The target is CheW from Noviherbaspirillum, a coupling protein in bacterial chemotaxis, and the binder is a 122-residue nanobody.

Target sequence: MDSANSSREASAALSHTPQISPDRAARRARMRDFQTHLVDRMHAARSGADAHVNGLAVVIGGSRYLLDLKQAGEITTVGAITGVPLTADWFLGLSNLRGNLISIIDLARFQGGESTVIEKDSRVVAFAPALGFNCGLLVSRVLGLRNVAEMTLKNPAAAADNPPWLARHYVDQEAQDWTELDLSLITQDSRFLHVGS

Starting nanobody: QVQLVESGGGVVQAGGSLRLSCAASGSLFGDYIMAWYRQAPGNVRRLVAAILSGDDTTNYEDSVRGRFTISRDNAENTVSLQMNSLKPEDTAIYYCNVNNLLRGLSANYQSWGQGTQVTVSS

Predicted starting complex, target first:
């Protein structure tokens, strides 16, 4: 009679074990809430409600970048992309962002790295309209806002070798490296402006 | 400066067809997109269809895919929109546009036509 209890107890234990632990589910819920409200936080930071310098933190090609909030526009999921023949491989093509065509740029590939894999966490960060470019960056993740005042500016090494749009580098309190990406300067880069191959 | 002239708008019954045409004059710049946008009453202007300068690659709004066909005539610098199986919700002012692939929000790299009215009666 007791061997049947062992089988039912094993089955009951399996049925009571969640597919996702409560701690993991709680972390996912907090991450979704953070990302859901990111647009509001960006608006507050742009308006000067926060006296600290904030940047939009993103991952491109496995590296961490900071975008100026006046240069970053709308953040959206990655929609369908229409490829454009005879263009460079970092020019992914055209996407329809709520009725407007936007050119999708793979900055990782533009810098000579591997092409960015589009996954669930991938996003498009549009250039702010004031820049005059109907472009968006394909990023692997959006990490939210970071306060640059809490980071340490690194001594620029071999600044002559870096393109001007990657001018400043920082280290945060967790020893992670960050690179400031200046979209207003990338729009002046001659290689960026010549998408034809 | 590129100037755009649209034609072919009008009134048509649901299920009917119209063909819009847009002629471009002046110097076209670099790699460009010719497109049709539409603006329904009370709404913002939105893309309908686009075609690239080099190889006739096209992009369509989902609601018109399979019903509308954009085409380009390189010799005459014209873009056309064949609109079949028209529905009342296709009623709008249709605008021809040309813009640069990258700089399409800069005034020197974008031009608009004056628009042509399409009205689809039920």
């Amino acid at each position: 009679m007791d061997s049947a209890n062992s089988s039912r107890e094993a089955s009951a234990a399996l049925s009571h074990t969640p597919q996702i632990s409560p701690d993991r589910a709680a972390r996912r819920a907090r991450m979704r809430d953070f990302q859901t409200h990111l647009v509001d936080r960006m608006h507050a930071a742009r308006s000067g409600a926060d006296a600290h310098v904030n940047g939009l933190a993103v991952v491109i090609g496995g590296s961490r970048y900071l975008l100026d909030l006046k240069q970053a526009g709308e953040i959206t999921t990655v929609g369908a992309i229409t490829g454009v023949p005879l263009t460079a491989d970092w020019f992914l093509g055209l996407s329809n962002l709520r009725g407007n065509l936007i050119s999708i740029i793979d900055l990782a590939r533009f810098q000579g790295g591997e092409s960015t894999v589009i996954e669930k966490d991938s996003r498009v960060v549009a250039f702010a309209p004031a820049l005059g470019f109907n472009c968006g960056l394909l990023v692997s993740r959006v990490l939210g806002l970071r306060n640059v005042a809490e980071m340490t500016l690194k001594n620029p090494a071999a600044a002559a070798d870096n393109p001007p749009w990657l001018a400043r580098h920082y280290v945060d309190q967790e020893a992670q490296d960050w690179t400031e990406l200046d979209l207003s300067l990338i729009t002046q880069d001659s290689r960026f402006l010549h998408v034809g191959s | 400066q590129v100037q755009l002239v649209e034609s072919g708008g009008g009134v048509v019954q649901a299920g009917g067809s119209l063909r819009l045409s847009c002629a471009a004059s002046g110097s076209l710049f670099g790699d460009y997109i010719m497109a049709w946008y539409r603006q329904a009453p009370g709404n913002v202007r939105r893309l309908v269809a686009a075609i690239l300068s080099g190889d006739d690659t096209t992009n369509y709004e989902d609601s018109v895919r399979g019903r509308f066909t954009i085409s380009r005539d390189n010799a005459e610098n014209t873009v056309s929109l064949q609109m079949n199986s028209l529905k009342p919700e296709d009623t709008a002012i249709y605008y021809c546009n040309v813009n640069n692939l990258l700089r399409g929000l800069s005034a020197n790299y974008q031009s608009w036509g004056q628009g042509t009215q399409v009205t689809v009666s039920s």

The site is largely hydrophobic. In the starting model, the nanobody's CDR3 lies against target Phe91, the Gly132 to Cys135 stretch and helical Phe192 and Leu193. CDR2 meets the target loop around Val84 and Pro85, CDR1 reaches target Leu94, and the framework holds target Arg98 and Gly99. Numbering is sequential along each chain, with no antibody scheme. All structures and binding effects here are computed, not measured, and could be mistaken.

## Trial 1: positions 33 and 100

Swapping Ile33 to Asp and Asn100 to Thr pushes predicted binding sharply downward. Binder Ile33 packs against target Leu94 and Leu101, while binder Asn100 only grazes target Asn134. The variant has no reliable pose to inspect. A carboxylate between leucines would lose its water with nothing to pair with, so I suspect Asp33, though the swaps are not separated.

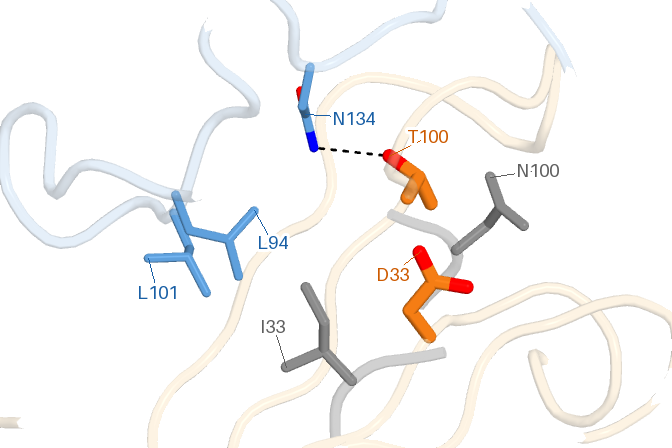
Ile33 to Asp and Asn100 to Thr near target Leu94, Leu101 and Asn134, with old side chains gray, new ones orange and target residues blue. These views use one predicted model apiece and draw its polar contacts as dashes; the description keeps to bonds found in a majority of the models.

## Trial 2: positions 52, 54 and 107

Computationally, the binder carrying Leu52 to Ile, Gly54 to Val and Ala107 to Ile compares favorably with the incumbent, and replaces it. Ile52 keeps the contact with target Val84. The other two positions had no steady partner; now Val54 rests on target Pro85, and Ile107 lies along target Gly132, Phe133 and Asn134, making a backbone hydrogen bond with Gly132.

The pose also shifts. Binder Leu105 gains target Cys135 and Phe192, and binder Leu47 gains target Asn96. Meanwhile binder Ile33 leaves target Leu101, binder Leu102 leaves target Phe91, and binder Leu101 loses its hydrogen bond to target Ser103. Added nonpolar packing plausibly helps, but no single swap can take the credit.

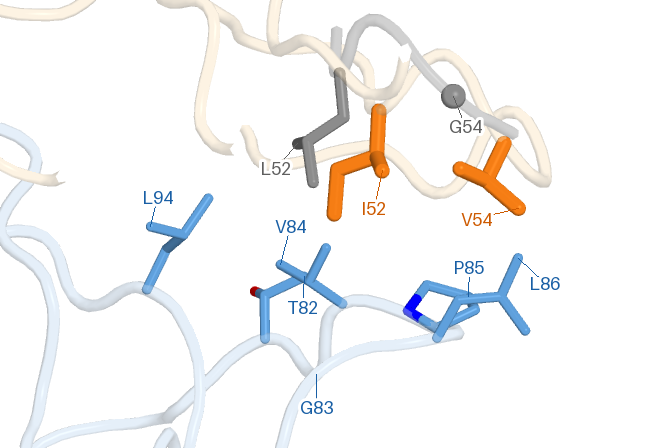
Leu52 to Ile and Gly54 to Val, with target Thr82 through Leu86 and Leu94.

## Trial 3: positions 50, 55 and 107

The variant with Ala50 to Gln, Asp55 to Leu and Ile107 to Val is predicted to bind far less tightly than the incumbent. Beforehand, Ala50 just brushes target Leu101, Asp55 sits on target Pro85, and Ile107 follows target Gly132 to Asn134. Afterwards the model cannot settle on a placement. Glutamine may crowd a spot that fits alanine, or valine may cover too little, but the cause stays open.

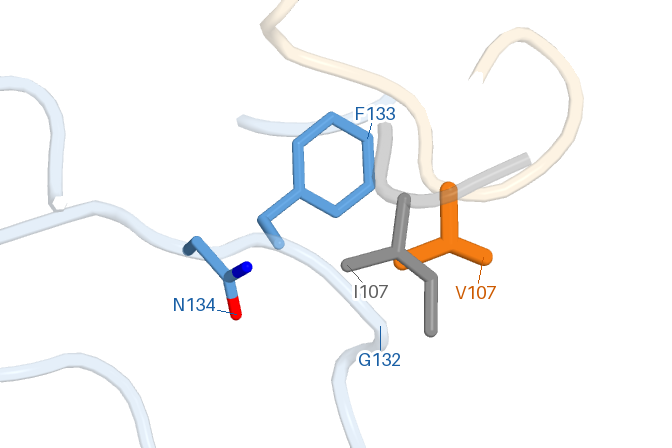
Ile107 to Val, laid onto the earlier design's pose, beside target Gly132, Phe133 and Asn134.

## Trial 4: positions 57 and 106

For Thr57 to Tyr with Ser106 to Arg, the prediction is that binding is far down. In the incumbent, Thr57 lightly touches target Thr82 and Ser106 lies against target Phe133. Both replacements are much larger, and one brings a charge next to an aromatic surface. Either might not fit, and with no trustworthy pose I cannot say which.

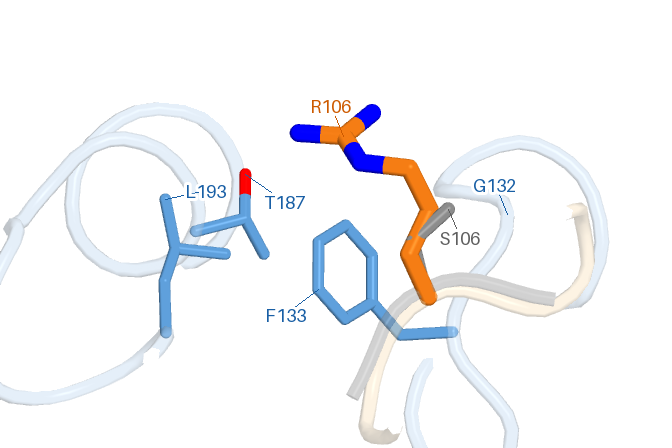
Ser106 to Arg, with target Gly132, Phe133, Thr187 and Leu193.

## Trial 5: position 31

Asp31 to Leu, on its own, moves predicted binding upward, and the variant becomes the incumbent. The aspartate hardly reaches target Leu86, whereas the leucine packs against target Val84. The likely benefit is that a nonpolar side chain replaces a charge beside a greasy loop.

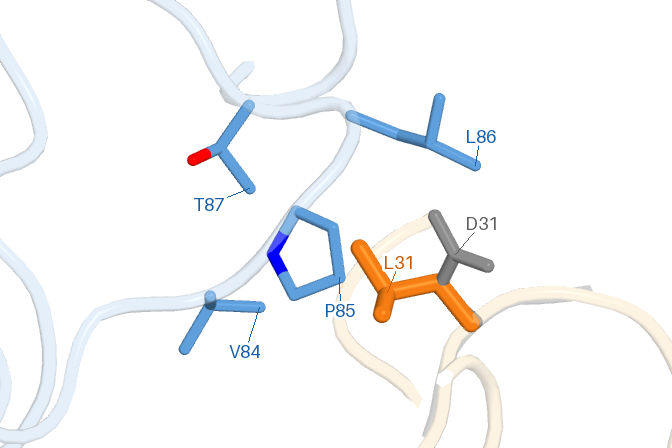
Asp31 to Leu beside target Val84, Pro85, Leu86 and Thr87.

## Trial 6: positions 55, 102 and 105

With Asp55 to Asn, Leu102 to Asn and Leu105 to Tyr, computed binding is comparable to the incumbent's, so the incumbent stays. Asn55 rests on target Pro85 as aspartate does. By this stage binder position 102 has no steady contact with either side chain.

Binder Leu105 occupies a pocket of target Phe91, Phe133, Cys135, Phe192 and Val195. Tyrosine keeps all of these, reaches target Ile105 and hydrogen-bonds to the backbone of target Phe192, while binder Ile107 loses its packing on target Phe133. The pocket seems to have room for a ring, but the combination brings no net gain.

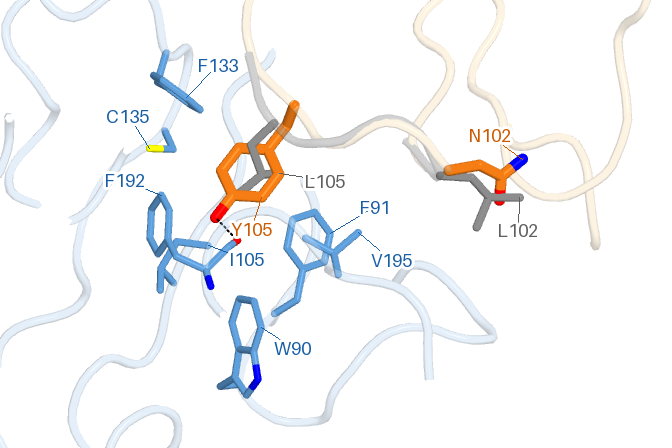
Leu105 to Tyr and Leu102 to Asn, with target Phe91, Ile105, Phe133, Cys135, Phe192 and Val195.

## Trial 7: positions 33 and 100

The variant with Ile33 to Val and Asn100 to Asp is predicted to bind more tightly, and takes over as the incumbent. Valine keeps the packing on target Leu94, and binder position 100 has no steady contact before or after. Elsewhere, binder Tyr37 gains a hydrogen bond to the backbone of target Leu101, and binder Leu31 moves from target Val84 to Thr87. The smaller valine may let the surfaces settle differently, though an indirect effect of Asp100 is also possible.

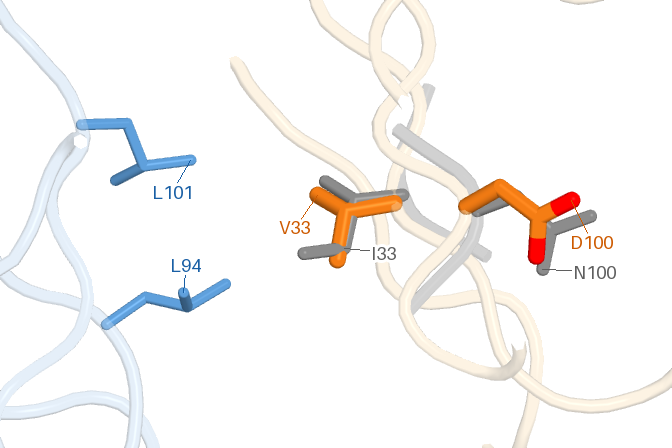
Ile33 to Val and Asn100 to Asp, with target Leu94 and Leu101.

## Trial 8: positions 29, 30 and 57

The call for Phe29 to Ser, Gly30 to Ser and Thr57 to Ser is that predicted binding is flat, and the incumbent stands. Binder positions 29 and 30 stay clear of the target, and serine skims target Thr82 just as threonine does. Binder Leu31 slips from target Thr87 back to Val84, apparently at little cost.

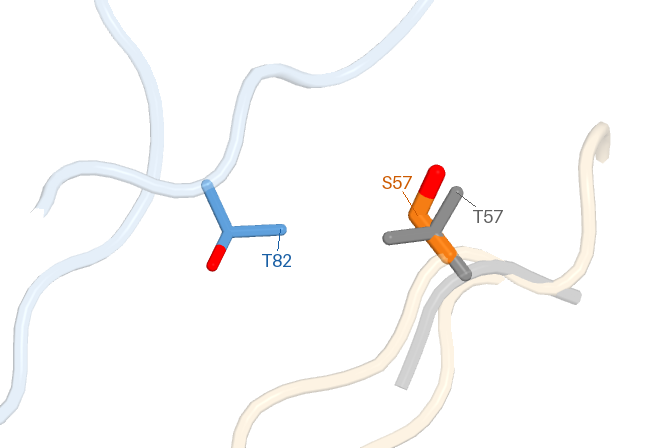
Thr57 to Ser beside target Thr82.

## Trial 9: positions 57, 99 and 109

Thr57 to Ser, Asn99 to Val and Tyr109 to Asn take predicted binding essentially nowhere, and are not kept. Ser57 brushes target Gly83 as well as Thr82, and binder Ile52 picks up target Thr82. Binder positions 99 and 109 have no steady partner in either form, which probably explains why such different chemistry is tolerated.

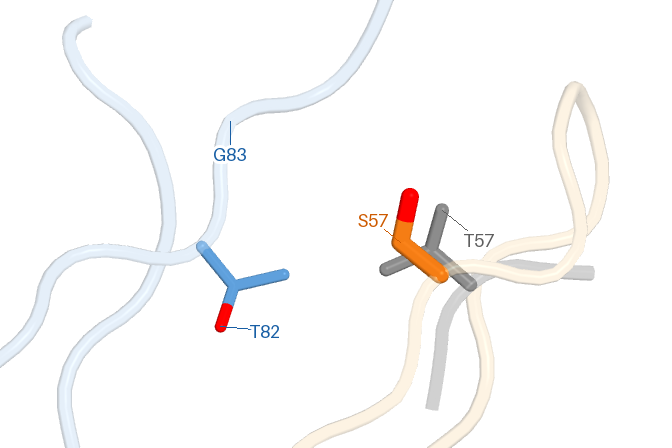
Thr57 to Ser with target Thr82 and Gly83.

## Trial 10: positions 57 and 99

Computationally, the binder with just Thr57 to Ser and Asn99 to Val performs much like the incumbent, which remains. Ser57 still only grazes target Thr82, and Val99 finds no partner. Binder Ile52 adds contacts with target Thr82 and Leu94, to no evident benefit. Set beside the previous trial, this suggests that binder Tyr109 matters little.

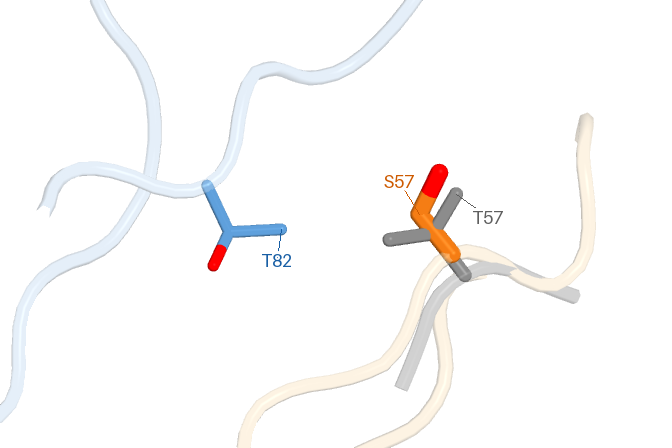
Thr57 to Ser next to target Thr82.

## Trial 11: position 52

The Ile52 to Val variant is expected to bind about as tightly as the incumbent, so isoleucine stays. Both branched side chains pack against target Val84, and the extra carbon of isoleucine seems dispensable.

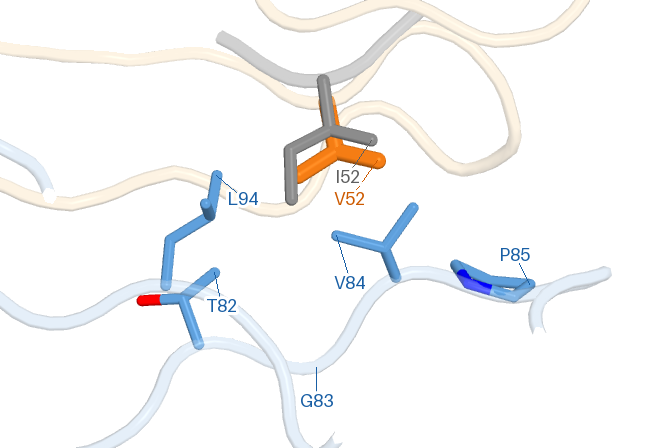
Ile52 to Val, with target Thr82 through Pro85 and Leu94.

## Trial 12: positions 28 and 99

For Leu28 to Ile with Asn99 to Val, predicted binding is down. Neither position has a steady target contact before or after. Binder Leu31 trades target Thr87 for Val84, but it does so harmlessly in trial 8, so the contacts do not explain the loss. Since Val99 is tolerated in other company, Ile28 may be disturbing the shape of CDR1, but that is conjecture.

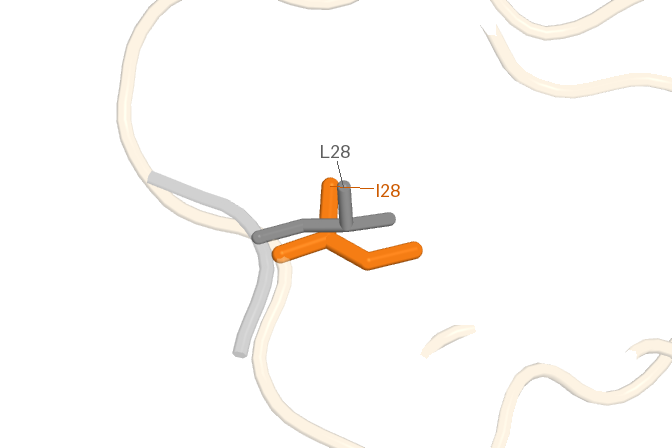
Leu28 to Ile, with no target residue close enough to be drawn.

## Trial 13: positions 54 and 105

Val54 to Asp and Leu105 to Ala drive predicted binding steeply downward. Val54 packs on target Pro85 and Leu86, which aspartate scarcely reaches. Ala105 touches target Phe133 and Asn134 but gives up Phe91, Cys135, Phe192 and Val195. Binder Leu31, Val33 and Tyr37 also lose their holds on target Thr87, Leu94 and Leu101, respectively. An emptied pocket and a charge against a nonpolar loop could each contribute.

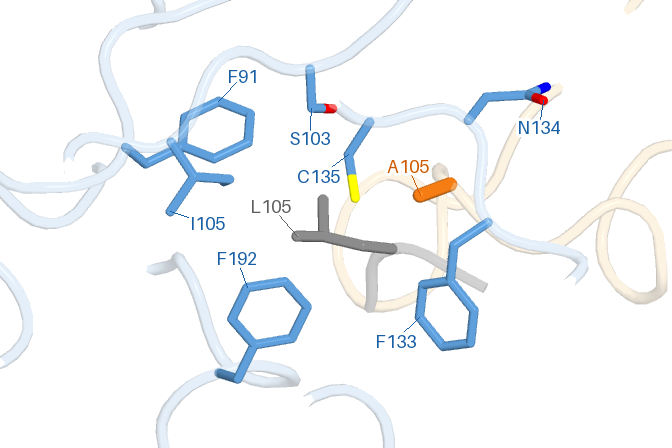
Leu105 to Ala, with target Phe91, Phe133, Asn134, Cys135 and Phe192.

## Trial 14: positions 31, 33 and 107

In the calculation, the binder carrying Leu31 to Gln, Val33 to Ala and Ile107 to Phe compares unfavorably with the incumbent. Gln31 leaves target Thr87 for Val84 and Leu86, and hydrogen-bonds to the Leu86 backbone. Phe107 preserves the contacts of isoleucine, and binder Thr57 settles on target Thr82. Ala33, however, nearly loses target Leu94. That is the most visible deficit, although the other swaps may share the blame.

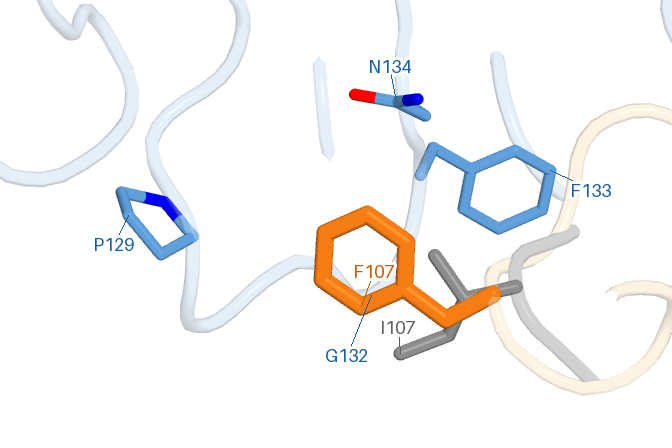
Ile107 to Phe, with target Pro129, Gly132, Phe133 and Asn134.

## Trial 15: positions 52 and 105

The variant with Ile52 to Asp and Leu105 to Val is predicted to bind far less tightly than the incumbent. The pose shifts, and Asp52 only skirts target Gly83, Val84 and Pro85, where isoleucine packs on Val84. Val105 keeps most of its pocket but loses target Val195. A poorly placed charge and an underfilled pocket are both plausible causes.

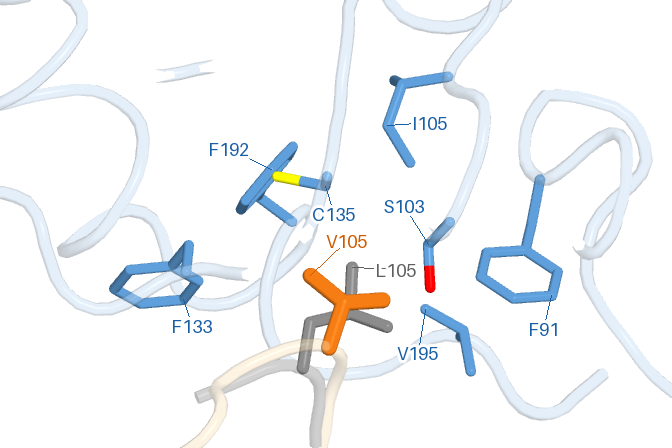
Leu105 to Val, with target Phe91, Phe133, Cys135, Phe192 and Val195.

## The resulting design

The best design is the one from trial 7, carrying Asp31 to Leu, Ile33 to Val, Leu52 to Ile, Gly54 to Val, Asn100 to Asp and Ala107 to Ile. It is predicted to bind far better than the starting nanobody, and its interface is modelled with confidence.

Final sequence: QVQLVESGGGVVQAGGSLRLSCAASGSLFGLYVMAWYRQAPGNVRRLVAAIISVDDTTNYEDSVRGRFTISRDNAENTVSLQMNSLKPEDTAIYYCNVNDLLRGLSINYQSWGQGTQVTVSS

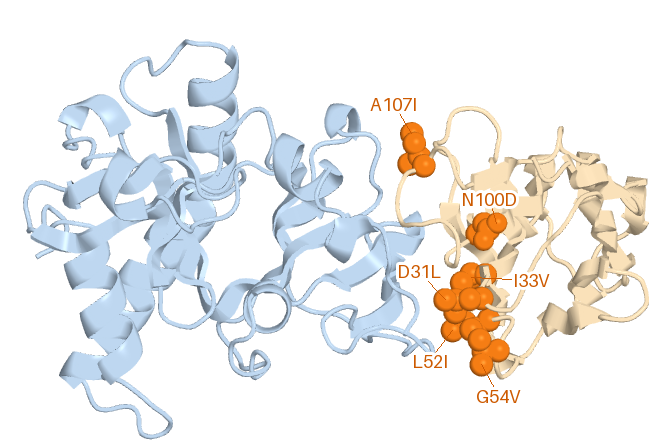
The whole final complex, target pale blue and binder pale orange, with side chains that differ from the start as orange spheres.

## What CheW asks of a binder

The predictions favor a large hydrophobic side chain at binder position 105, leucine or possibly tyrosine, in the pocket of target Phe91, Phe133, Cys135, Phe192 and Val195. Beside it, they favor binder Ile107 along target Gly132 to Asn134. The target loop from Val84 to Thr87 suits aliphatic partners: leucine at binder position 31, isoleucine or valine at 52, and valine at 54. Valine at 33 covers target Leu94.

The best model also has hydrogen bonds from binder Tyr37, Arg46 and Leu47 to the target backbone at Leu101, Arg98 and Gly99, and from binder Asn59 to target Thr82. These binder positions are never varied, so their importance is untested.

The predictions argue against aspartate at binder positions 31, 33, 52 and 54, against shrinking 105 or cutting 33 to alanine, and for caution with bulk at 50, 57 and 106. Apart from the preference at 31, those warnings come from combined swaps, so they are firmer as a pattern than position by position.